# Reading an antibody interface on YebG, swap by swap

A surface that mixes acidic and greasy side chains poses an awkward chemical problem. Carboxylates need polar partners to replace the water they lose, while hydrophobic patches need close packing. The site considered here, on the bacterial DNA damage-inducible protein YebG, offered both across its helices and strands.

Target sequence: MAVEVKYVVVRNGEEKMTFASKKEADAYDKMLDLADNLGEWLQQAPLALDEEQRDTLSFFLAEHKEMLTHILRGGAPQQADAKAAKPKGEKKAAAKAEGASEKQAA

Starting antibody Fv: VH: EVKLVESGGGLVKPGGSLKLSCAASGFLLKFNNMSWIRQTPEKRLEWVATIYAYNGNTYYPDSVKGRFTISKDNARNTLYLQMSSLRSGDTALYYCTRRYIRRSEDVVWGQGTTVTVSS VL: DVLMTQTPLSLPVSLGDQASISCRSSQSLLNSNGVSQLEWYLQKPGQSPKLLIYKASERLSGVPDRFSGSGSGTDFTLKISRVEAEDLGVYYCFQRSISSNTFGSGTKLEIK

Computed backbone of the complex, before any changes:
Amino acid sequence: MAVEVKYVVVRNGEEKMTFASKKEADAYDKMLDLADNLGEWLQQAPLALDEEQRDTLSFFLAEHKEMLTHILRGGAPQQADAKAAKPKGEKKAAAKAEGASEKQAA
Amino acid sequence: EVKLVESGGGLVKPGGSLKLSCAASGFLLKFNNMSWIRQTPEKRLEWVATIYAYNGNTYYPDSVKGRFTISKDNARNTLYLQMSSLRSGDTALYYCTRRYIRRSEDVVWGQGTTVTVSS
Amino acid sequence: DVLMTQTPLSLPVSLGDQASISCRSSQSLLNSNGVSQLEWYLQKPGQSPKLLIYKASERLSGVPDRFSGSGSGTDFTLKISRVEAEDLGVYYCFQRSISSNTFGSGTKLEIK
């Protein structure tokens, strides 16, 4: 037990998400920047994507930028990716749930 | 079209358990913050649980902490609420909601599923 | 806990009247960036709640400009400049943060 430090990503004046480490918060913030840039660029694609579809694609590319970079350098997509495994953005431990309380809700 | 459909409500005795489901279509749970909100017979709205996209953090009010667990299955695009140690005060219409992580004002509510806790 | 006090609980009006609904929080809703995360919802009979105003004063796209939100910190107001029949229902204010969310008790806007 001790002081718990949380890092909050804020965008457009809105608190978006809390992280246990600055590294995780910075990674998320950079991923959002990349998704924004990809979304803007994808407007030039000759595809009839609605806004939600374009946003989803931009997030997918941004979240998987290492794989995208690997492919751009001529690599093949890795099929053993489930082993590396837990998607970092979806990493979830039940332990996080224990931190929630009515005061955090109310 | 974006849609949320809740199910799994019903009549249950005090101390009982129930698991609610919320099937999402037209969007991916992975990119949305998901919540359960209930409306009591007196028409009060009460937040019950939230699970965040990306890191999966969960939050609950004290009134349900330790009794309710929010979870999701991204592959099935389905949100869950596991409820246990149910009390008469948990009687409500339970709504599933989503907020898009890029635009938090982009909010969708389902139609709700009714939970009645009664002897 | 953040308590949200909404007044009045019932607001009878004639069509065309101005309506004003107050919401007060037990503590400041300003986040570290000076933004009040306060929302206003309308629930019409038989429907789920629908968002009208976010960040205290920002009108959601498609919401008529006769709806306006104001206030900051602890005191907030929703104003309807000319009530129409489609505006009738129950209005809720809602504070939200990453870990804590609270609705007001509701204000029923009804004819008369």

All structures and binding effects here were computed, not measured in a laboratory. H: and L: mark the antibody's heavy and light chains, each numbered sequentially, and unprefixed residues belong to YebG. Each design was built on the baseline, the best one up to that point.

## 1. H:Leu29Ile

H:Leu29Ile was predicted to improve on the starting antibody. Neither side chain at this CDR-H1 position held a steady target contact, but the pose shifted: H:Leu28 settled against Thr56, while H:Arg102 lost its hydrogen bond to Ser58. The branched isoleucine may have acted indirectly, by reshaping the loop. It entered the baseline.

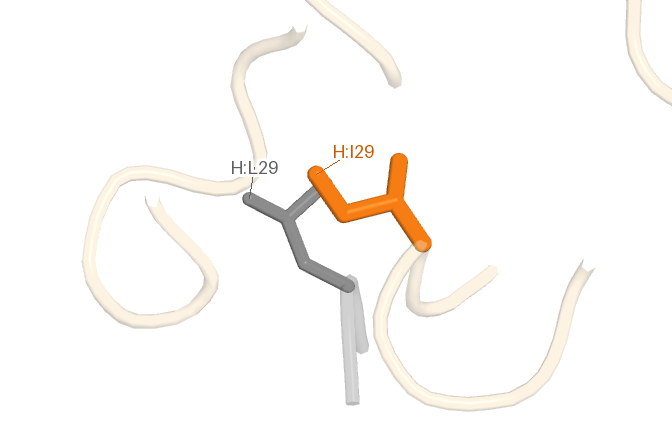
H:Leu29Ile, with no target residue near enough to draw; close-ups show old side chains in gray, new ones in orange and target residues in blue. Here and below, any dashes link polar atoms that lie close in one sampled model; only those that persist from model to model count as bonds in the text.

## 2. H:Lys30Tyr, H:Arg102Tyr and H:Arg103His

The variant with H:Lys30Tyr, H:Arg102Tyr and H:Arg103His was predicted to associate far less readily than the baseline. H:Lys30 in CDR-H1 had formed a salt bridge with Glu63. In CDR-H3, H:Arg102 had paired with Asp36 and Asp55, and H:Arg103 with Glu51. The variant could not be placed reliably on the target. Stripping so much positive charge from an acidic interface was the likely cause, though no single swap could be blamed.

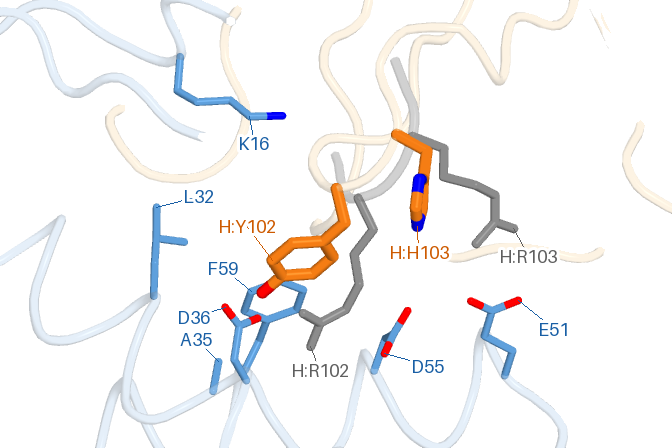
H:Arg102Tyr and H:Arg103His laid onto the earlier pose, near Asp36, Glu51, Asp55 and Phe59.

## 3. H:Tyr100Arg

The H:Tyr100Arg variant probably bound far better, according to the prediction. The CDR-H3 tyrosine had rested on Glu52 and hydrogen-bonded to Asp55. Arginine formed salt bridges with Glu51 and Asp55, while H:Val2 came against Glu52 and H:Arg102 regained Ser58. A broad, positive guanidinium group plausibly suited these clustered carboxylates better than a neutral phenol. The swap was kept.

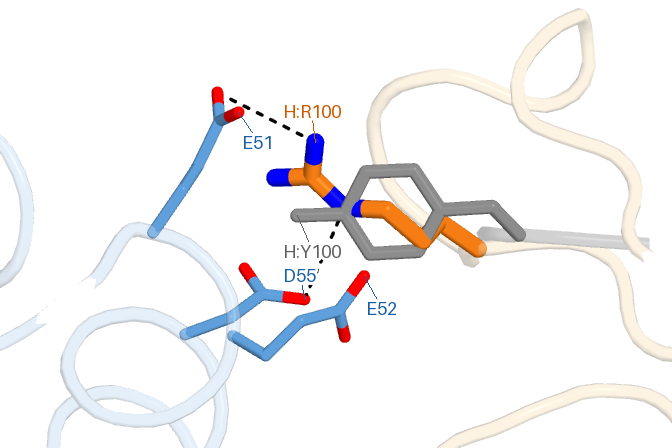
H:Tyr100Arg beside Glu51, Glu52 and Asp55.

## 4. H:Phe31Val

H:Phe31Val behaved as a compromised binder in the modelling. The CDR-H1 phenylalanine had spread across Thr56, Phe59, Phe60 and Glu63, whereas valine reached only Thr56. H:Tyr54 picked up contact with Glu63, but H:Lys30 lost its salt bridge there. Valine was apparently too short to cover this helical face, so phenylalanine stayed.

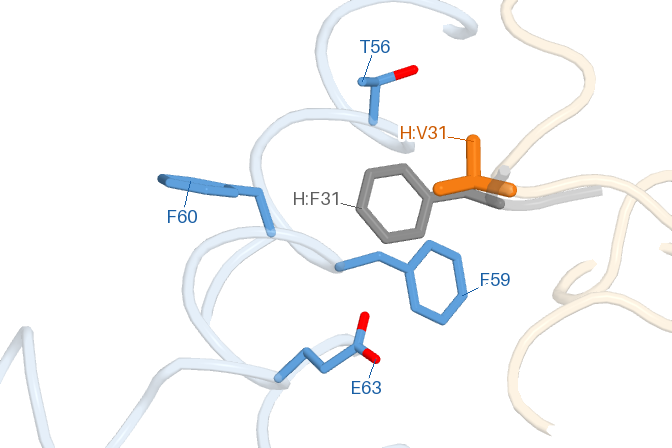
H:Phe31Val facing Thr56, Phe59, Phe60 and Glu63.

## 5. H:Phe31Tyr

With H:Phe31Tyr, the antibody was computed to bind about as strongly as the baseline. Tyrosine preserved the packing on Thr56 and Phe59 and hydrogen-bonded to Glu63, but gave up Phe60. Together with the valine result, this suggested that a large ring mattered more than an added hydroxyl. The baseline stood.

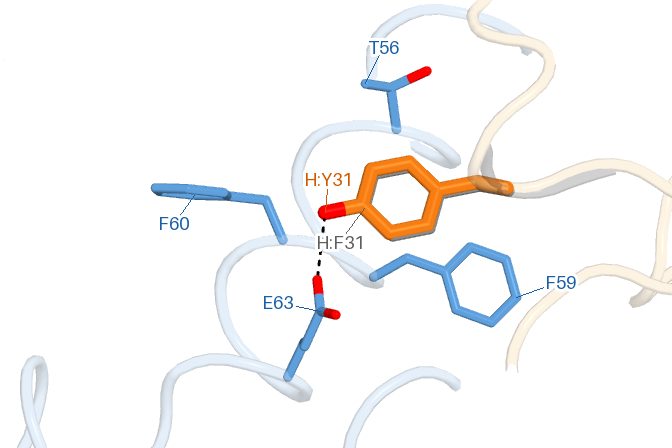
H:Phe31Tyr alongside Thr56, Phe59, Phe60 and Glu63.

## 6. H:Tyr52Leu, H:Tyr54Phe and H:Arg102His

Combining H:Tyr52Leu, H:Tyr54Phe and H:Arg102His was strongly detrimental to predicted binding. In CDR-H2, H:Leu52 still met Met17, but H:Phe54 left Met17 and Phe19 for Phe59 and Glu63, keeping Tyr28 and Met31. H:Asn55 also let go of Thr18 and Phe19. In CDR-H3, the mostly neutral H:His102 offered Asp36 and Asp55 hydrogen bonds in place of salt bridges. Weaker charge pairing, a looser hold on the strand, or both could have been responsible.

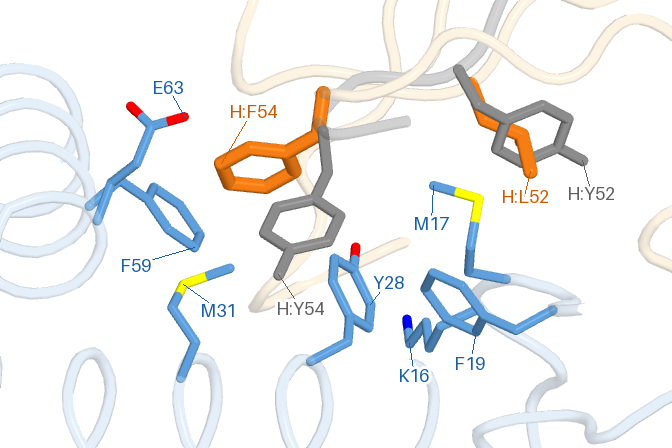
H:Tyr54Phe and H:Tyr52Leu among Met17, Phe19, Tyr28, Met31, Phe59 and Glu63.

## 7. H:Ala53His, H:Arg103Ser and L:Gln37Met

For H:Ala53His, H:Arg103Ser and L:Gln37Met together, predicted affinity rose above the baseline. The CDR-H2 alanine had only grazed Met17, whereas histidine packed against Tyr28 and hydrogen-bonded to it. In CDR-L1, methionine lay against Glu14, which glutamine had scarcely reached. H:Ser103 surrendered the salt bridge to Glu51, and H:Lys30 lost its own to Glu63.

The new packing may have outweighed those losses, especially with H:Arg100 already serving Glu51, but the individual effects were not separated. All three swaps were carried forward.

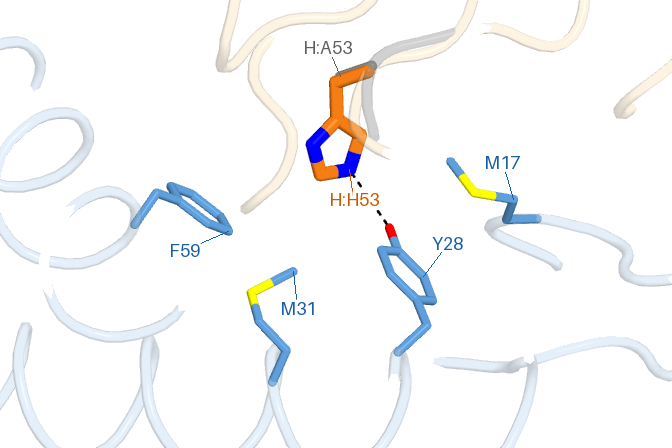
H:Ala53His near Met17, Tyr28, Met31 and Phe59.

## 8. H:Gly26Leu

The H:Gly26Leu variant was expected to associate about as readily as the baseline. Glycine and leucine alike merely brushed Glu52 from CDR-H1, so the added bulk seemed to find nothing to pack against. Glycine stayed.

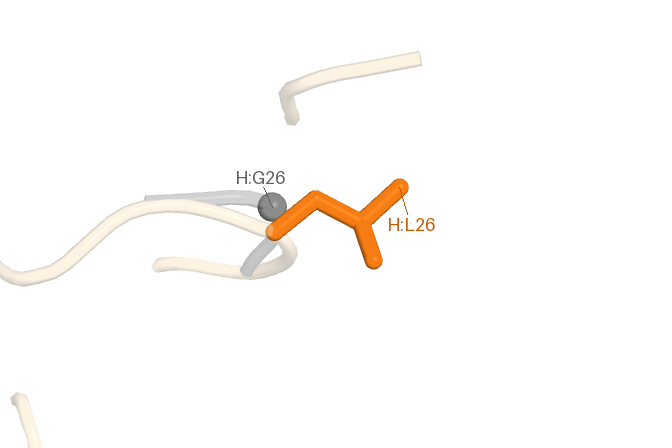
H:Gly26Leu, with no target residue close enough to show.

## 9. L:Ser32Thr

The L:Ser32Thr variant probably bound about equally well, by the computed estimate. The CDR-L1 serine had hydrogen-bonded to Glu15 through both backbone and side chain, while threonine hardly reached it. Those bonds may have been worth little more than bonds to water. The swap was not adopted.

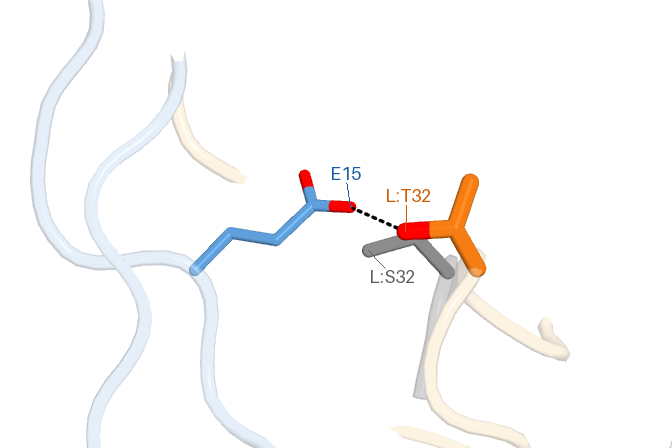
L:Ser32Thr next to Glu15.

## 10. L:Asn33Leu

L:Asn33Leu was modelled as a binder equivalent to the baseline. Leucine kept this CDR-L1 position's packing on Val10 and Gly13 and added Glu14. Elsewhere, H:Lys30 recovered its bridge to Glu63 and H:Phe27 left Glu52. Extra hydrophobic surface at this turn brought no evident benefit, and asparagine remained.

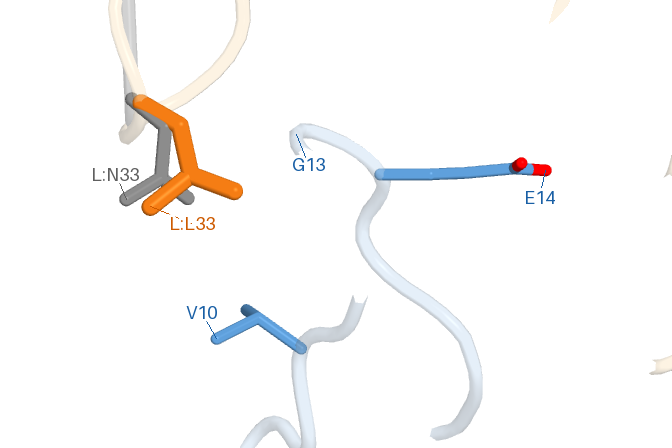
L:Asn33Leu near Val10, Gly13 and Glu14, with the old binder laid onto the new pose.

## 11. H:Tyr52Phe, L:Asn33Thr and L:Ile98Phe

With H:Tyr52Phe, L:Asn33Thr and L:Ile98Phe, binding was predicted to be about as strong as before. H:Phe52 retained Met17 without a hydroxyl, and L:Thr33 added a hydrogen bond to the Gly13 backbone. In CDR-L3, L:Phe98 covered Glu15 through Thr18, as isoleucine had, and also reached Val8. The contacts did not explain why these additions earned nothing, and none of the swaps was kept.

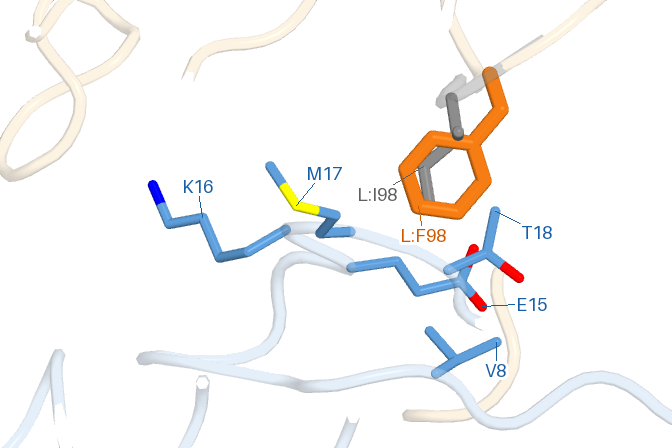
L:Ile98Phe against Val8, Glu15, Lys16, Met17 and Thr18.

## 12. H:Asn55Tyr

As far as predicted binding went, H:Asn55Tyr was neutral. The CDR-H2 asparagine had sat on Met17 and Phe19. Tyrosine kept Phe19, reached Glu24 and Pro87, and hydrogen-bonded to the Glu24 backbone. The pose shifted, with H:His53 trading Tyr28 for Met31, Phe59 and Glu63, and H:Tyr54 leaving Met17. Gains and losses seemingly cancelled, and the baseline held.

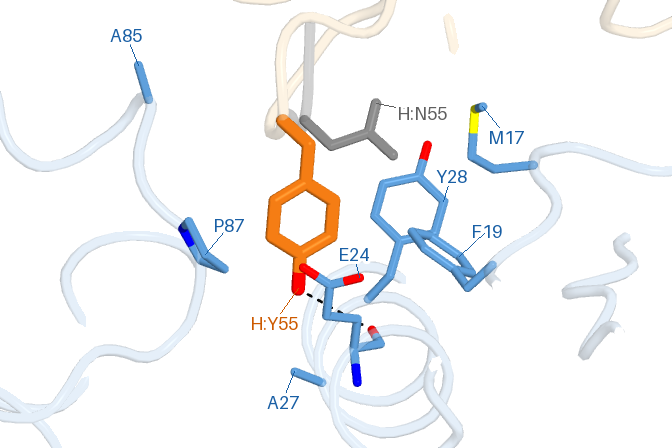
H:Asn55Tyr among Met17, Phe19, Glu24, Tyr28 and Pro87.

## 13. L:Ile98Leu

L:Ile98Leu produced no real departure from the baseline's predicted affinity. Leucine lay along Glu15, Lys16 and Met17 but missed Thr18. This stretch of strand appeared to accept several hydrophobic shapes from CDR-L3, and isoleucine was retained.

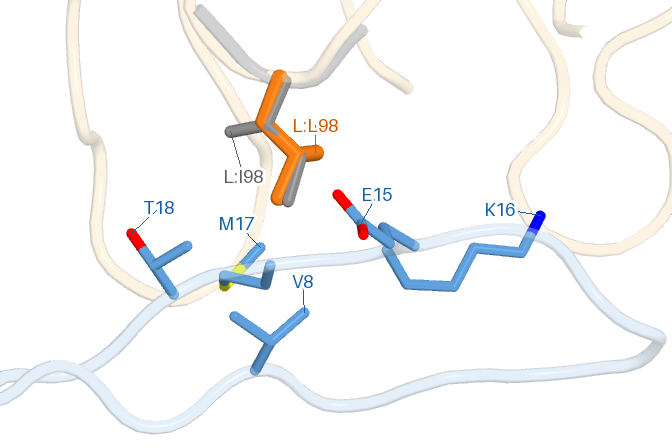
L:Ile98Leu near Val8, Glu15, Lys16, Met17 and Thr18.

## 14. L:Asn33His

The L:Asn33His variant was computed to associate as readily as the baseline, which remained unchanged. Histidine held on to Val10 but lost Gly13. With leucine and threonine also tolerated, this position seemed largely indifferent to side-chain chemistry.

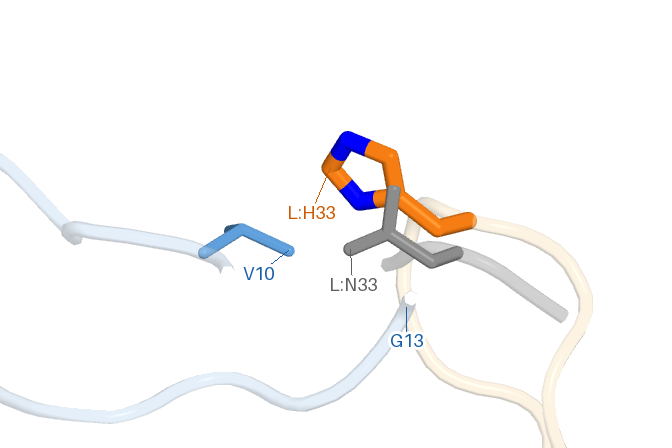
L:Asn33His beside Val10 and Gly13.

## 15. H:Tyr54Asn, H:Tyr59Gly and L:Arg96Thr

The variant carrying H:Tyr54Asn, H:Tyr59Gly and L:Arg96Thr probably bound far worse, the prediction indicated. H:Tyr54 had nestled among Met17, Phe19, Tyr28 and Met31, a patch that the small, polar asparagine only skimmed. H:Gly59 removed a CDR-H2 hydrogen bond to Thr18, and L:Thr96 removed the CDR-L3 salt bridge to Glu14. L:Ile98 also slipped off Glu15 and Lys16. Each loss could have loosened the grip on the strand, and the set was discarded.

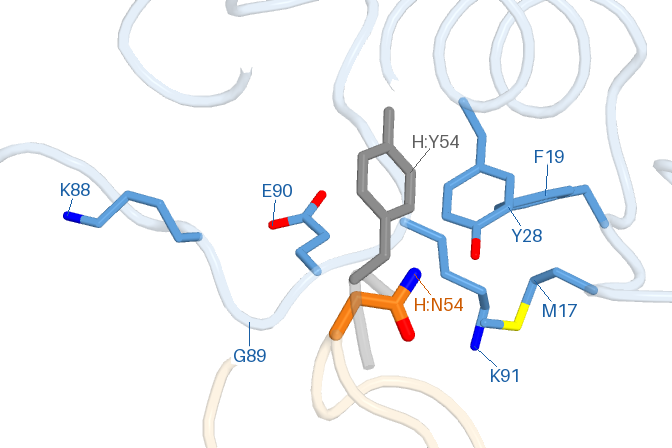
H:Tyr54Asn near Met17, Phe19 and Tyr28.

## 16. H:Lys30Arg

H:Lys30Arg behaved, in the modelling, much like the baseline. Lysine had by now drifted almost out of reach of Glu63, and arginine restored the salt bridge. That pairing had come and gone without tracking the outcomes, suggesting that it contributed little. Lysine stayed.

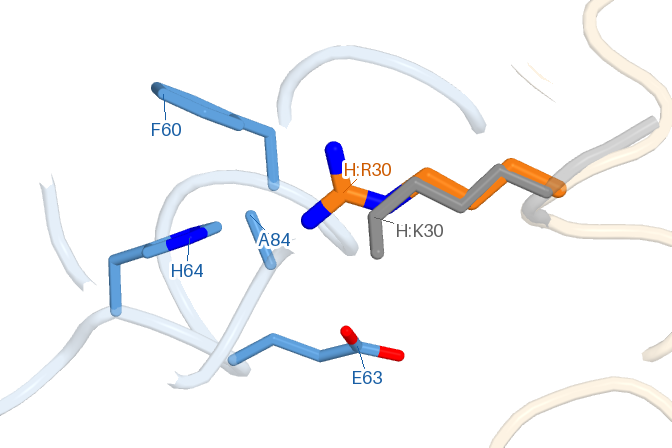
H:Lys30Arg near Phe60, Glu63 and His64.

## What the predictions favored

The overall best was design 7, which carried H:Leu29Ile, H:Ala53His, H:Tyr100Arg, H:Arg103Ser and L:Gln37Met. Its modelled interface was confident, and it was predicted to bind far better than the starting antibody.

Final sequence: VH: EVKLVESGGGLVKPGGSLKLSCAASGFLIKFNNMSWIRQTPEKRLEWVATIYHYNGNTYYPDSVKGRFTISKDNARNTLYLQMSSLRSGDTALYYCTRRRIRSSEDVVWGQGTTVTVSS VL: DVLMTQTPLSLPVSLGDQASISCRSSQSLLNSNGVSMLEWYLQKPGQSPKLLIYKASERLSGVPDRFSGSGSGTDFTLKISRVEAEDLGVYYCFQRSISSNTFGSGTKLEIK

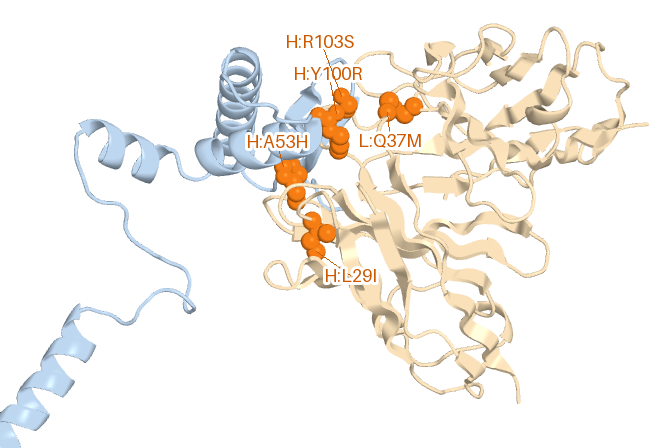
The final complex, with YebG in pale blue, the antibody in pale orange and side chains that differ from the start as orange spheres.

The predictions favored well-placed positive charge against the acidic helices. The clearest case was H:Arg100, facing Glu51 and Asp55. H:Arg102 paired with Asp36 and Asp55, and both designs that replaced it fared far worse, although each had other swaps. The charge at H:103 could be spared in the final combination.

They also favored aromatic rings on the hydrophobic patches: phenylalanine or tyrosine at H:31 over Thr56 and Phe59, and tyrosine at H:54 among Met17, Phe19, Tyr28 and Met31. Isoleucine at H:29 helped, apparently indirectly. Support for H:Tyr54, H:His53, H:Tyr59, L:Met37 and L:Arg96 came only from grouped swaps.

The changes to avoid were shrinking H:31, stripping several positive charges at once, and removing the side chains that held Glu14 through Phe19. The swaps tried at H:26, H:55, L:32, L:33 and L:98 left predicted binding about level, even when they added contacts.